Refining a two-chain antibody fragment against a Rap1a immunity protein domain

The target was a Rap1a immunity protein domain-containing protein from Alphaproteobacteria. The binder was an antibody Fv, made of one heavy and one light variable domain. No laboratory measurements informed what follows: the structures and the effects on binding are all computational predictions.

Target sequence: MTATRSAFAALIGLAGLAAAPSPAGAGDVFLLGDKLYKTCVQDPDFCQGYVSGVADVMFGTEAPILGSRACPKAGTTIGDAAAAAVEWMGKNPKRLKFTAYSVVAVALGESFPCE

Starting design: VH: DVQLQESGPSLVKPSQTLSLTCSVTGDSVTKGEWSWIRKFPGNRLEYMGYVYYNIIIFYNPSLKSRISITRDTSKNQYYLDLNSVTTEDTATYYCANDDDDYWGQGTLVTVSA VL: DIVLTQSPATLSVTPGNSVSLSCRASQSVEKLLHWYQQKSHESPRLLIKYATELNSGIPSRFSGSGSGTDFTLSINSVETEDFGMYFCQQDYSAKPTFGGGTKLEIK

Binder residues carry the prefix H: (heavy chain) or L: (light chain), and residues without a prefix belong to the target. Numbering simply runs along each chain from its first residue.

In its modelled pose, the starting design sat over a positively charged patch, K94, R95 and K97, and the greasier surface beside it. On the heavy chain, H:E33 and H:D99 formed salt bridges with R95. H:Y52 lay against R95 and V106, while H:Y53 touched V106 and hydrogen-bonded to E110. H:Y50 and H:I56 covered F98, and H:I55 and H:I56 rested on S102. On the light chain, L:L32 covered P93 and K94. L:D91 paired its charge with K94 and made a backbone hydrogen bond to K97. Each round below tested two substitutions together against the best design so far, called the reference.

Round 1 combined H:Y52W in the second heavy-chain loop with L:Q27S in the first light-chain loop, and computed binding went up. The pair became part of the reference. H:Y52 had touched R95 and V106; H:W52 kept both and also reached W88, F98 and S102 as the pose shifted. The larger aromatic surface of tryptophan probably suited this mixed, partly greasy area. Position L:27 had no steady target contact before or after, so its contribution could not be read from the interface.

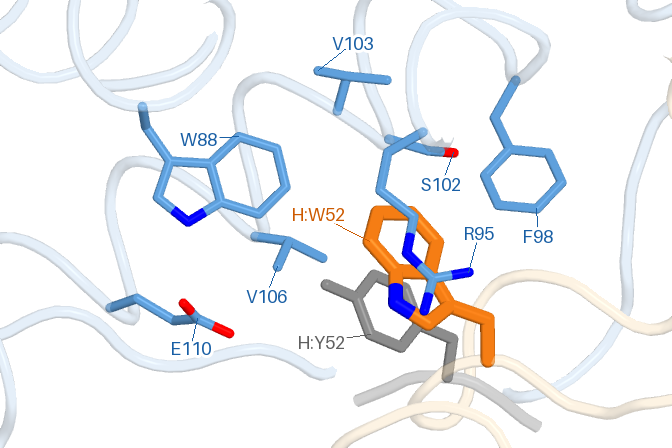
Close-up of H:Y52W, with the old side chain in gray, the new one in orange and target residues W88, R95, F98, S102, V103, V106 and E110 in blue. Each close-up shows one of several predicted models, with close polar atoms joined by dashes; a bond that most other predictions lack is treated as absent in the text.

Round 2 paired H:E33Y with H:Y50M, and was predicted to weaken binding, so the reference stood. H:E33 had held R95 by both contact and a salt bridge; H:Y33 kept only the contact. H:Y50 had covered F98, which H:M50 met only at its edge. In the shifted pose, H:I55 lost S102 and H:I56 lost F98, while L:Y50 gained K94. An uncharged tyrosine cannot replace glutamate's charge opposite arginine, a likely part of the drop, though H:Y50M may have shared in it.

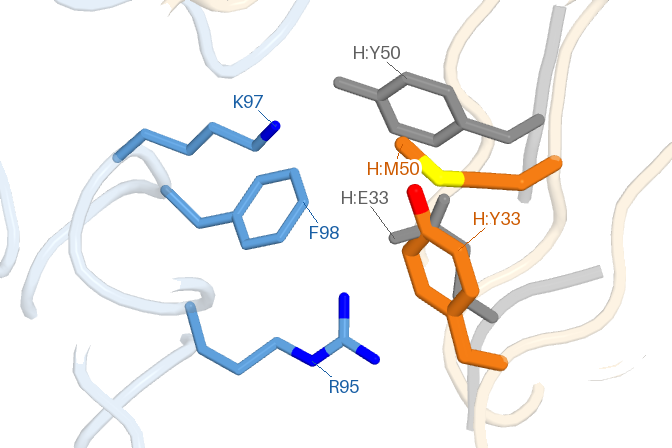
Close-up of H:E33Y and H:Y50M, with target residues R95, K97 and F98.

Round 3 joined H:E33Q to L:D91W, and computed binding went down sharply; neither substitution was kept. In the reference, H:E33 bridged to R95, and L:D91 bridged to K94 while its backbone hydrogen-bonded to K97. The model could not place the variant reliably, so there were no new contacts to compare. Both substitutions removed a negative charge facing a positive residue, which may be why the predicted complex fared so poorly.

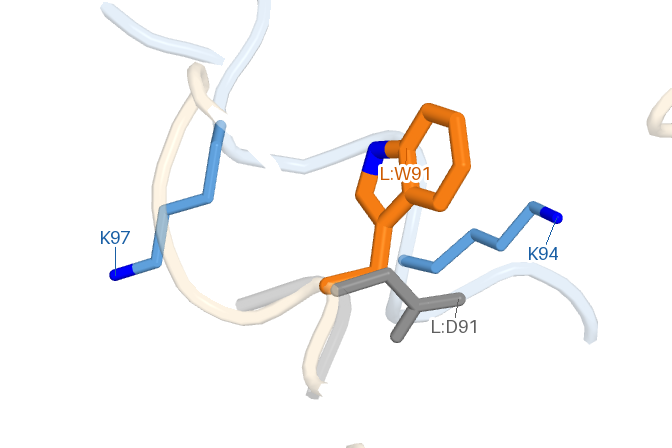
Close-up of L:D91W, with target residues K94 and K97.

Round 4 brought together H:Y53S and H:D99G, and was predicted to diminish binding greatly. The reference was unchanged. H:Y53 had rested on V106 and hydrogen-bonded to E110, and H:D99, in the third heavy-chain loop, had bridged to R95. Again no trustworthy arrangement emerged. Serine offers far less surface than tyrosine, and glycine has no charged side chain at all, so either loss could have contributed.

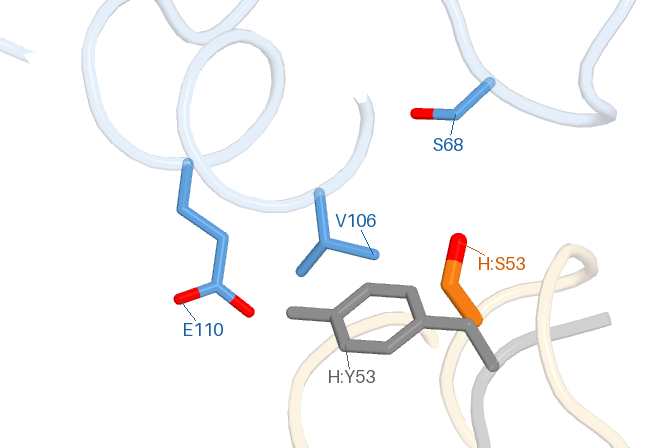
Close-up of H:Y53S, with target residues S68, V106 and E110.

Round 5 set L:D91E beside L:Y92P in the third light-chain loop. Binding was predicted to weaken by a large margin, and the reference stayed put. L:D91 had served K94 and K97 as before, while L:Y92 had only grazed K97. The variant's pose was too uncertain to interpret. Glutamate keeps the negative charge but is longer, and proline restricts the backbone; either change might have disturbed this loop, and the test could not separate them.

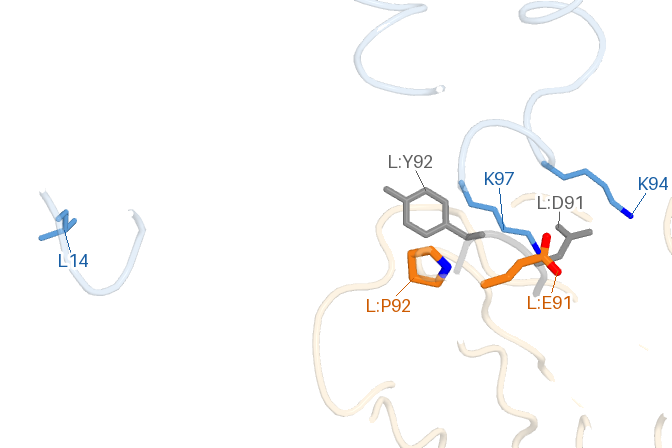
Close-up of L:D91E and L:Y92P, with target residues L14, K94 and K97.

Round 6 made H:N54D and H:I56A together, and was predicted to strengthen binding. Both were carried forward. H:N54 had touched only G67. H:D54 lay against L66 and G67, paired backbone to backbone with L66, and used its side chain to hydrogen-bond to the backbone of G67. H:A56 kept F98 but gave up S102. Elsewhere, H:Y53 picked up G67 and S68, and H:W52 lost W88. The closer hold on the L66–G67 loop probably helped, although the share owed to the smaller alanine remained unknown.

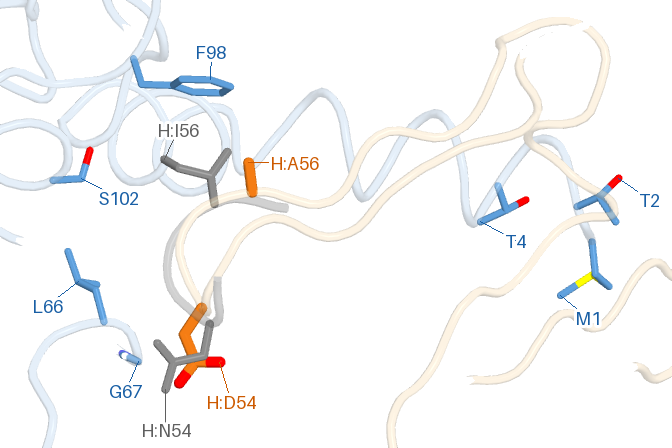
Close-up of H:N54D and H:I56A, with target residues M1, T2, T4, L66, G67, F98 and S102.

Round 7 tried H:D54E with L:Y92H, and computed binding held steady, so the reference was retained. H:E54 preserved the backbone pairing with L66 and the contact with L66 and G67, but lost the side-chain hydrogen bond to the backbone of G67. L:H92 skirted K97 much as L:Y92 had. Aspartate and glutamate share the same charge, which may explain why the exchange was tolerated, unless the two substitutions offset each other.

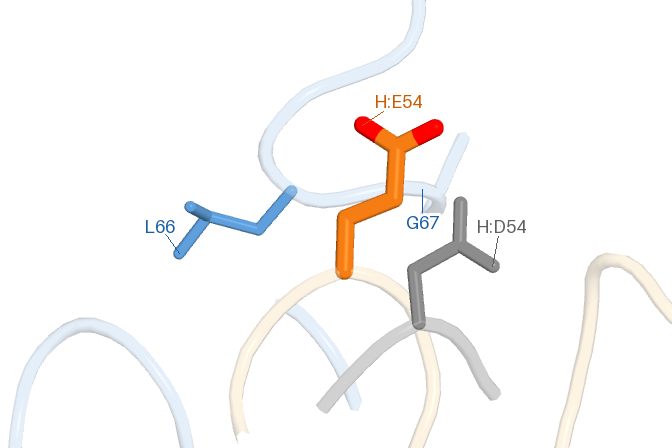
Close-up of H:D54E, with target residues L66 and G67.

Round 8 coupled H:D98T with L:S93G, and was predicted to boost binding. Both entered the reference. H:D98 had bridged to K94; H:T98 only brushed it. L:S93 had sat at the edge of K97, whereas L:G93 formed a backbone hydrogen bond to it. The pose shifted too, and in the new reference the neighboring H:D99 bridged to both K94 and R95. Glycine's lack of a side chain may have let the light-chain backbone come closer, but the contacts did not show why losing the bridge at H:98 was acceptable.

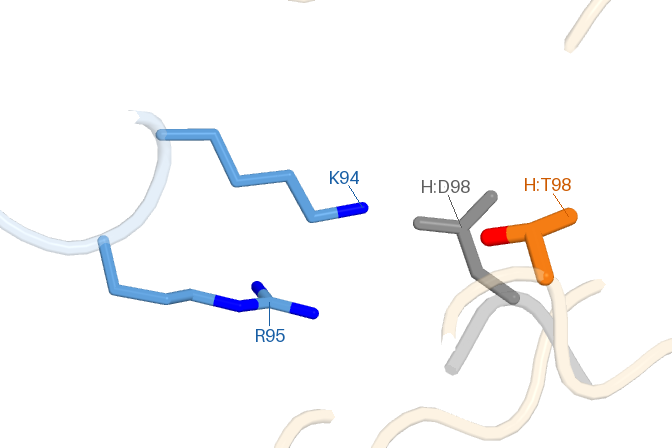
Close-up of H:D98T, with target residues K94 and R95.

Round 9 united H:I55T and H:D99S, and computed binding fell steeply, leaving the reference in place. H:T55 still touched L66 and S102, just as H:I55 had. H:S99 replaced the salt bridges to K94 and R95 with hydrogen bonds. The pose moved: H:Y50 gained F98, but H:Y53 left G67 and S68, and H:D54 lost its side-chain bond to the backbone of G67. Neutral serine could not balance two positive charges, a plausible cause, although H:I55T was not tested alone.

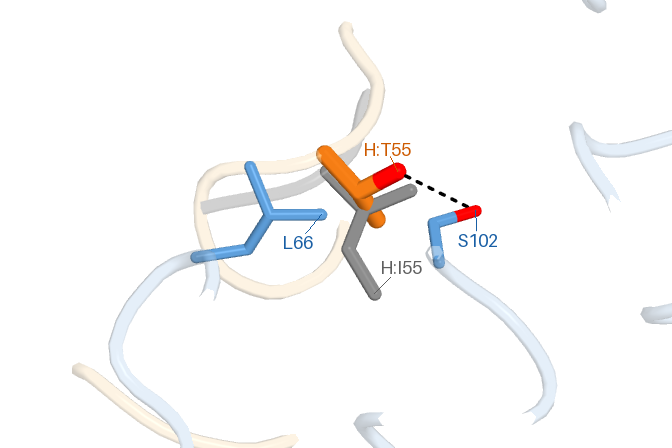
Close-up of H:I55T, with the old binder laid onto the new pose and target residues L66 and S102 shown.

Round 10 tested H:T98A alongside L:L32I, with no real change in predicted binding. The reference stayed as it was. H:T98 had only grazed K94, and H:A98 had no steady target contact. L:I32 covered P93 and K94 as L:L32 had, and L:Y50 gained N92 in a shifted pose. Leucine and isoleucine are similar in size and greasiness, which fits the level result.

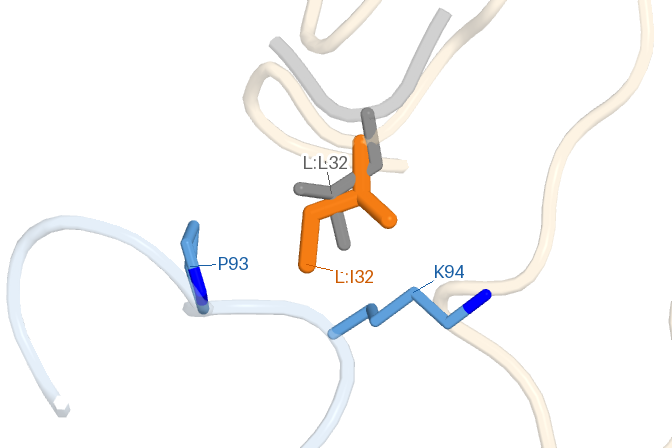
Close-up of L:L32I, with target residues P93 and K94.

Round 11 put H:I55Y with L:G93W, and was predicted to weaken binding severely; neither was adopted. H:Y55 actually touched more of the target: it kept L66 and S102, added Y101, A105 and V106, and hydrogen-bonded to S68 and the backbone of L66. Yet H:Y53 lost G67 and S68, and H:D54 lost its backbone pairing with L66, while H:Y50 gained F98. L:W93 lay on K97 but gave up the backbone hydrogen bond. The added bulk probably displaced contacts that had worked together, though which substitution mattered more was unclear.

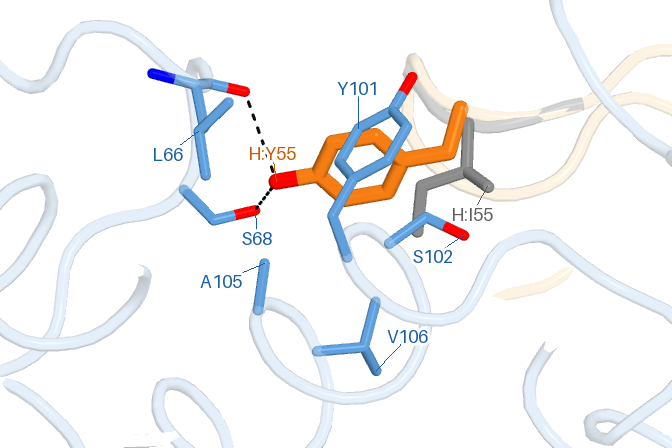
Close-up of H:I55Y, with the old binder laid onto the new pose and target residues L66, S68, Y101, S102, A105 and V106 shown.

Round 12 combined H:Y53F and L:D91Y, and computed binding dropped heavily, so the reference held. H:F53 still touched S68 and V106 but lost G67 and the hydrogen bond to E110. L:Y91 lay against K94 and K97 and hydrogen-bonded to R95, but no longer had a charge to pair with K94. Phenylalanine lacks tyrosine's hydroxyl, and tyrosine lacks aspartate's negative charge; the loss of either polar feature could have counted.

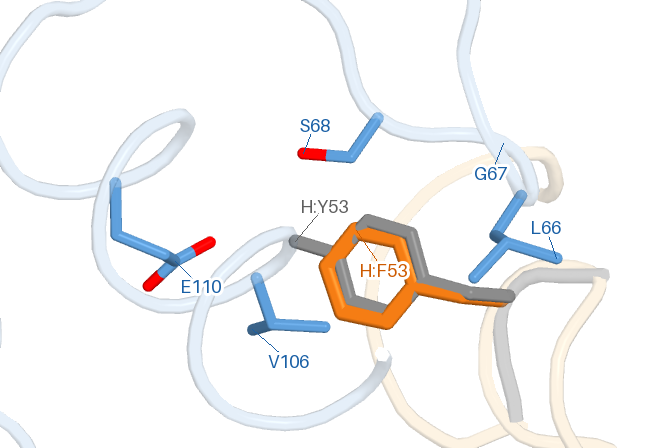
Close-up of H:Y53F, with the old binder laid onto the new pose and target residues L66, G67, S68, V106 and E110 shown.

Round 13 matched L:D91P with L:Y92E, and was predicted to diminish binding by a wide margin. The reference was kept. L:P91 still touched K94 but lost the salt bridge and the backbone hydrogen bond to K97. L:E92 made a new salt bridge with K97. As the pose shifted, L:G93 lost its own backbone bond to K97, and H:D54 lost contact with G67. A negative charge one position along evidently did not make up for these losses in the model.

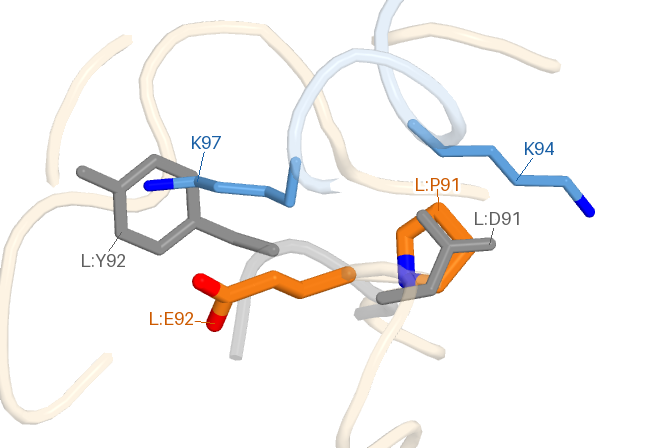
Close-up of L:D91P and L:Y92E, with the old binder laid onto the new pose and target residues K94 and K97 shown.

Round 14 introduced H:E33Y and H:Y53T, and computed binding went far down; the reference did not change. H:E33 had bridged to R95, while H:Y53 had touched G67, S68 and V106 and hydrogen-bonded to E110. The predicted pose was not dependable enough to show what replaced them. Threonine is much smaller than tyrosine, and H:E33Y removed a charge, so the two losses could not be told apart.

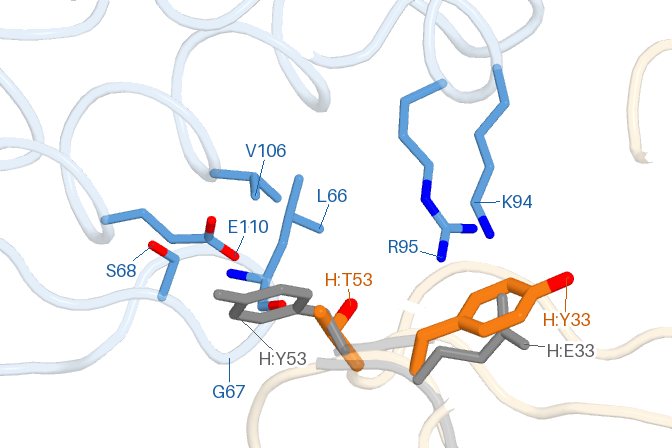
Close-up of H:Y53T and H:E33Y, with the variant laid onto the earlier design's pose and target residues L66, G67, S68, K94, R95, V106 and E110 shown.

Round 15 applied H:Y50N and H:D99S, and was predicted to weaken binding drastically. The reference remained. H:Y50 had only skimmed F98, while H:D99 had bridged to both K94 and R95. No reliable pose was found for the pair. Losing the negative charge at H:99 was the more obvious concern, but H:Y50N was not isolated.

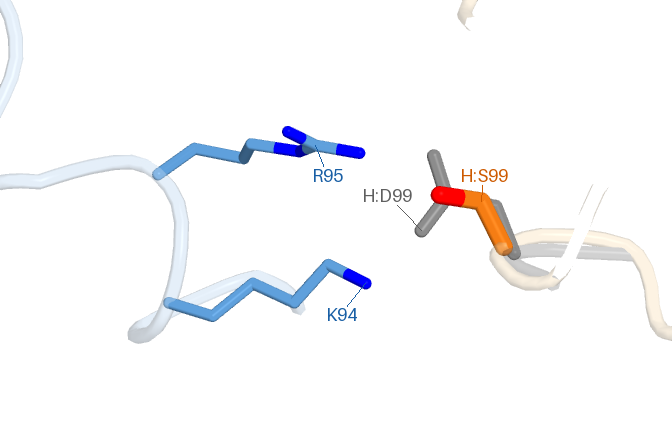
Close-up of H:D99S, with the variant laid onto the earlier design's pose and target residues K94 and R95 shown.

Round 16 joined H:K31Q and H:D99E, and computed binding declined greatly, so neither was carried forward. H:Q31 stayed at the margin of G67, as H:K31 had. H:E99 kept the salt bridges to K94 and R95 and even lay against K94. The contacts therefore did not explain the fall. Glutamate's extra length may have fitted poorly in the shifted pose, but that was only a possibility.

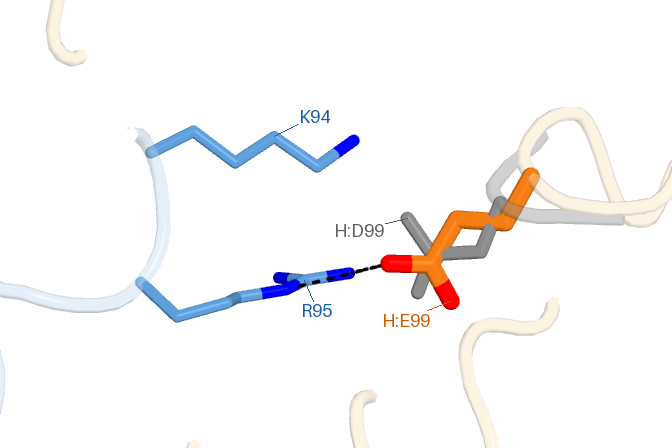
Close-up of H:D99E, with target residues K94 and R95.

The best design overall was the reference set in round 8. It carried H:Y52W, L:Q27S, H:N54D, H:I56A, H:D98T and L:S93G, and its computed binding was far stronger than the starting design's.

Best design: VH: DVQLQESGPSLVKPSQTLSLTCSVTGDSVTKGEWSWIRKFPGNRLEYMGYVWYDIAIFYNPSLKSRISITRDTSKNQYYLDLNSVTTEDTATYYCANTDDDYWGQGTLVTVSA VL: DIVLTQSPATLSVTPGNSVSLSCRASSSVEKLLHWYQQKSHESPRLLIKYATELNSGIPSRFSGSGSGTDFTLSINSVETEDFGMYFCQQDYGAKPTFGGGTKLEIK

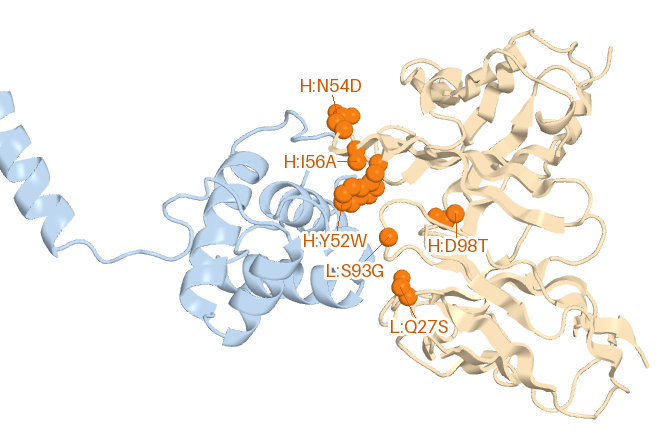
The whole complex, with the target in pale blue, the binder in pale orange and the side chains that differ from the starting design as orange spheres.

For this target, the predictions favored negative charge opposite the K94–R95–K97 patch. Aspartate at H:99 and L:91 and glutamate at H:33 carried that role, and every replacement tried there came with a predicted loss. Even glutamate for aspartate appeared only in much weaker pairs, so size may matter as well as charge. Because each substitution had a partner, these remain strong suspicions rather than isolated effects.

Beside the patch, the predictions favored a broad aromatic at H:52, over R95, F98 and V106, and tyrosine at H:53, which combined surface contact with a hydrogen bond to E110. A small acidic residue at H:54 suited the L66–G67 loop, with glutamate about as good. Compact residues seemed adequate at H:56, where alanine still met F98, and at L:93, where glycine's backbone reached K97. A greasy, medium-sized residue at L:32 suited P93 and K94, while H:98 appeared tolerant of small residues.

What to avoid, on these predictions, was neutralizing the acids that face the lysines and arginine, trimming H:Y53 or removing its hydroxyl, and forcing bulk into H:55 or L:93. More contact was not always better: the pose had to keep its existing partners too.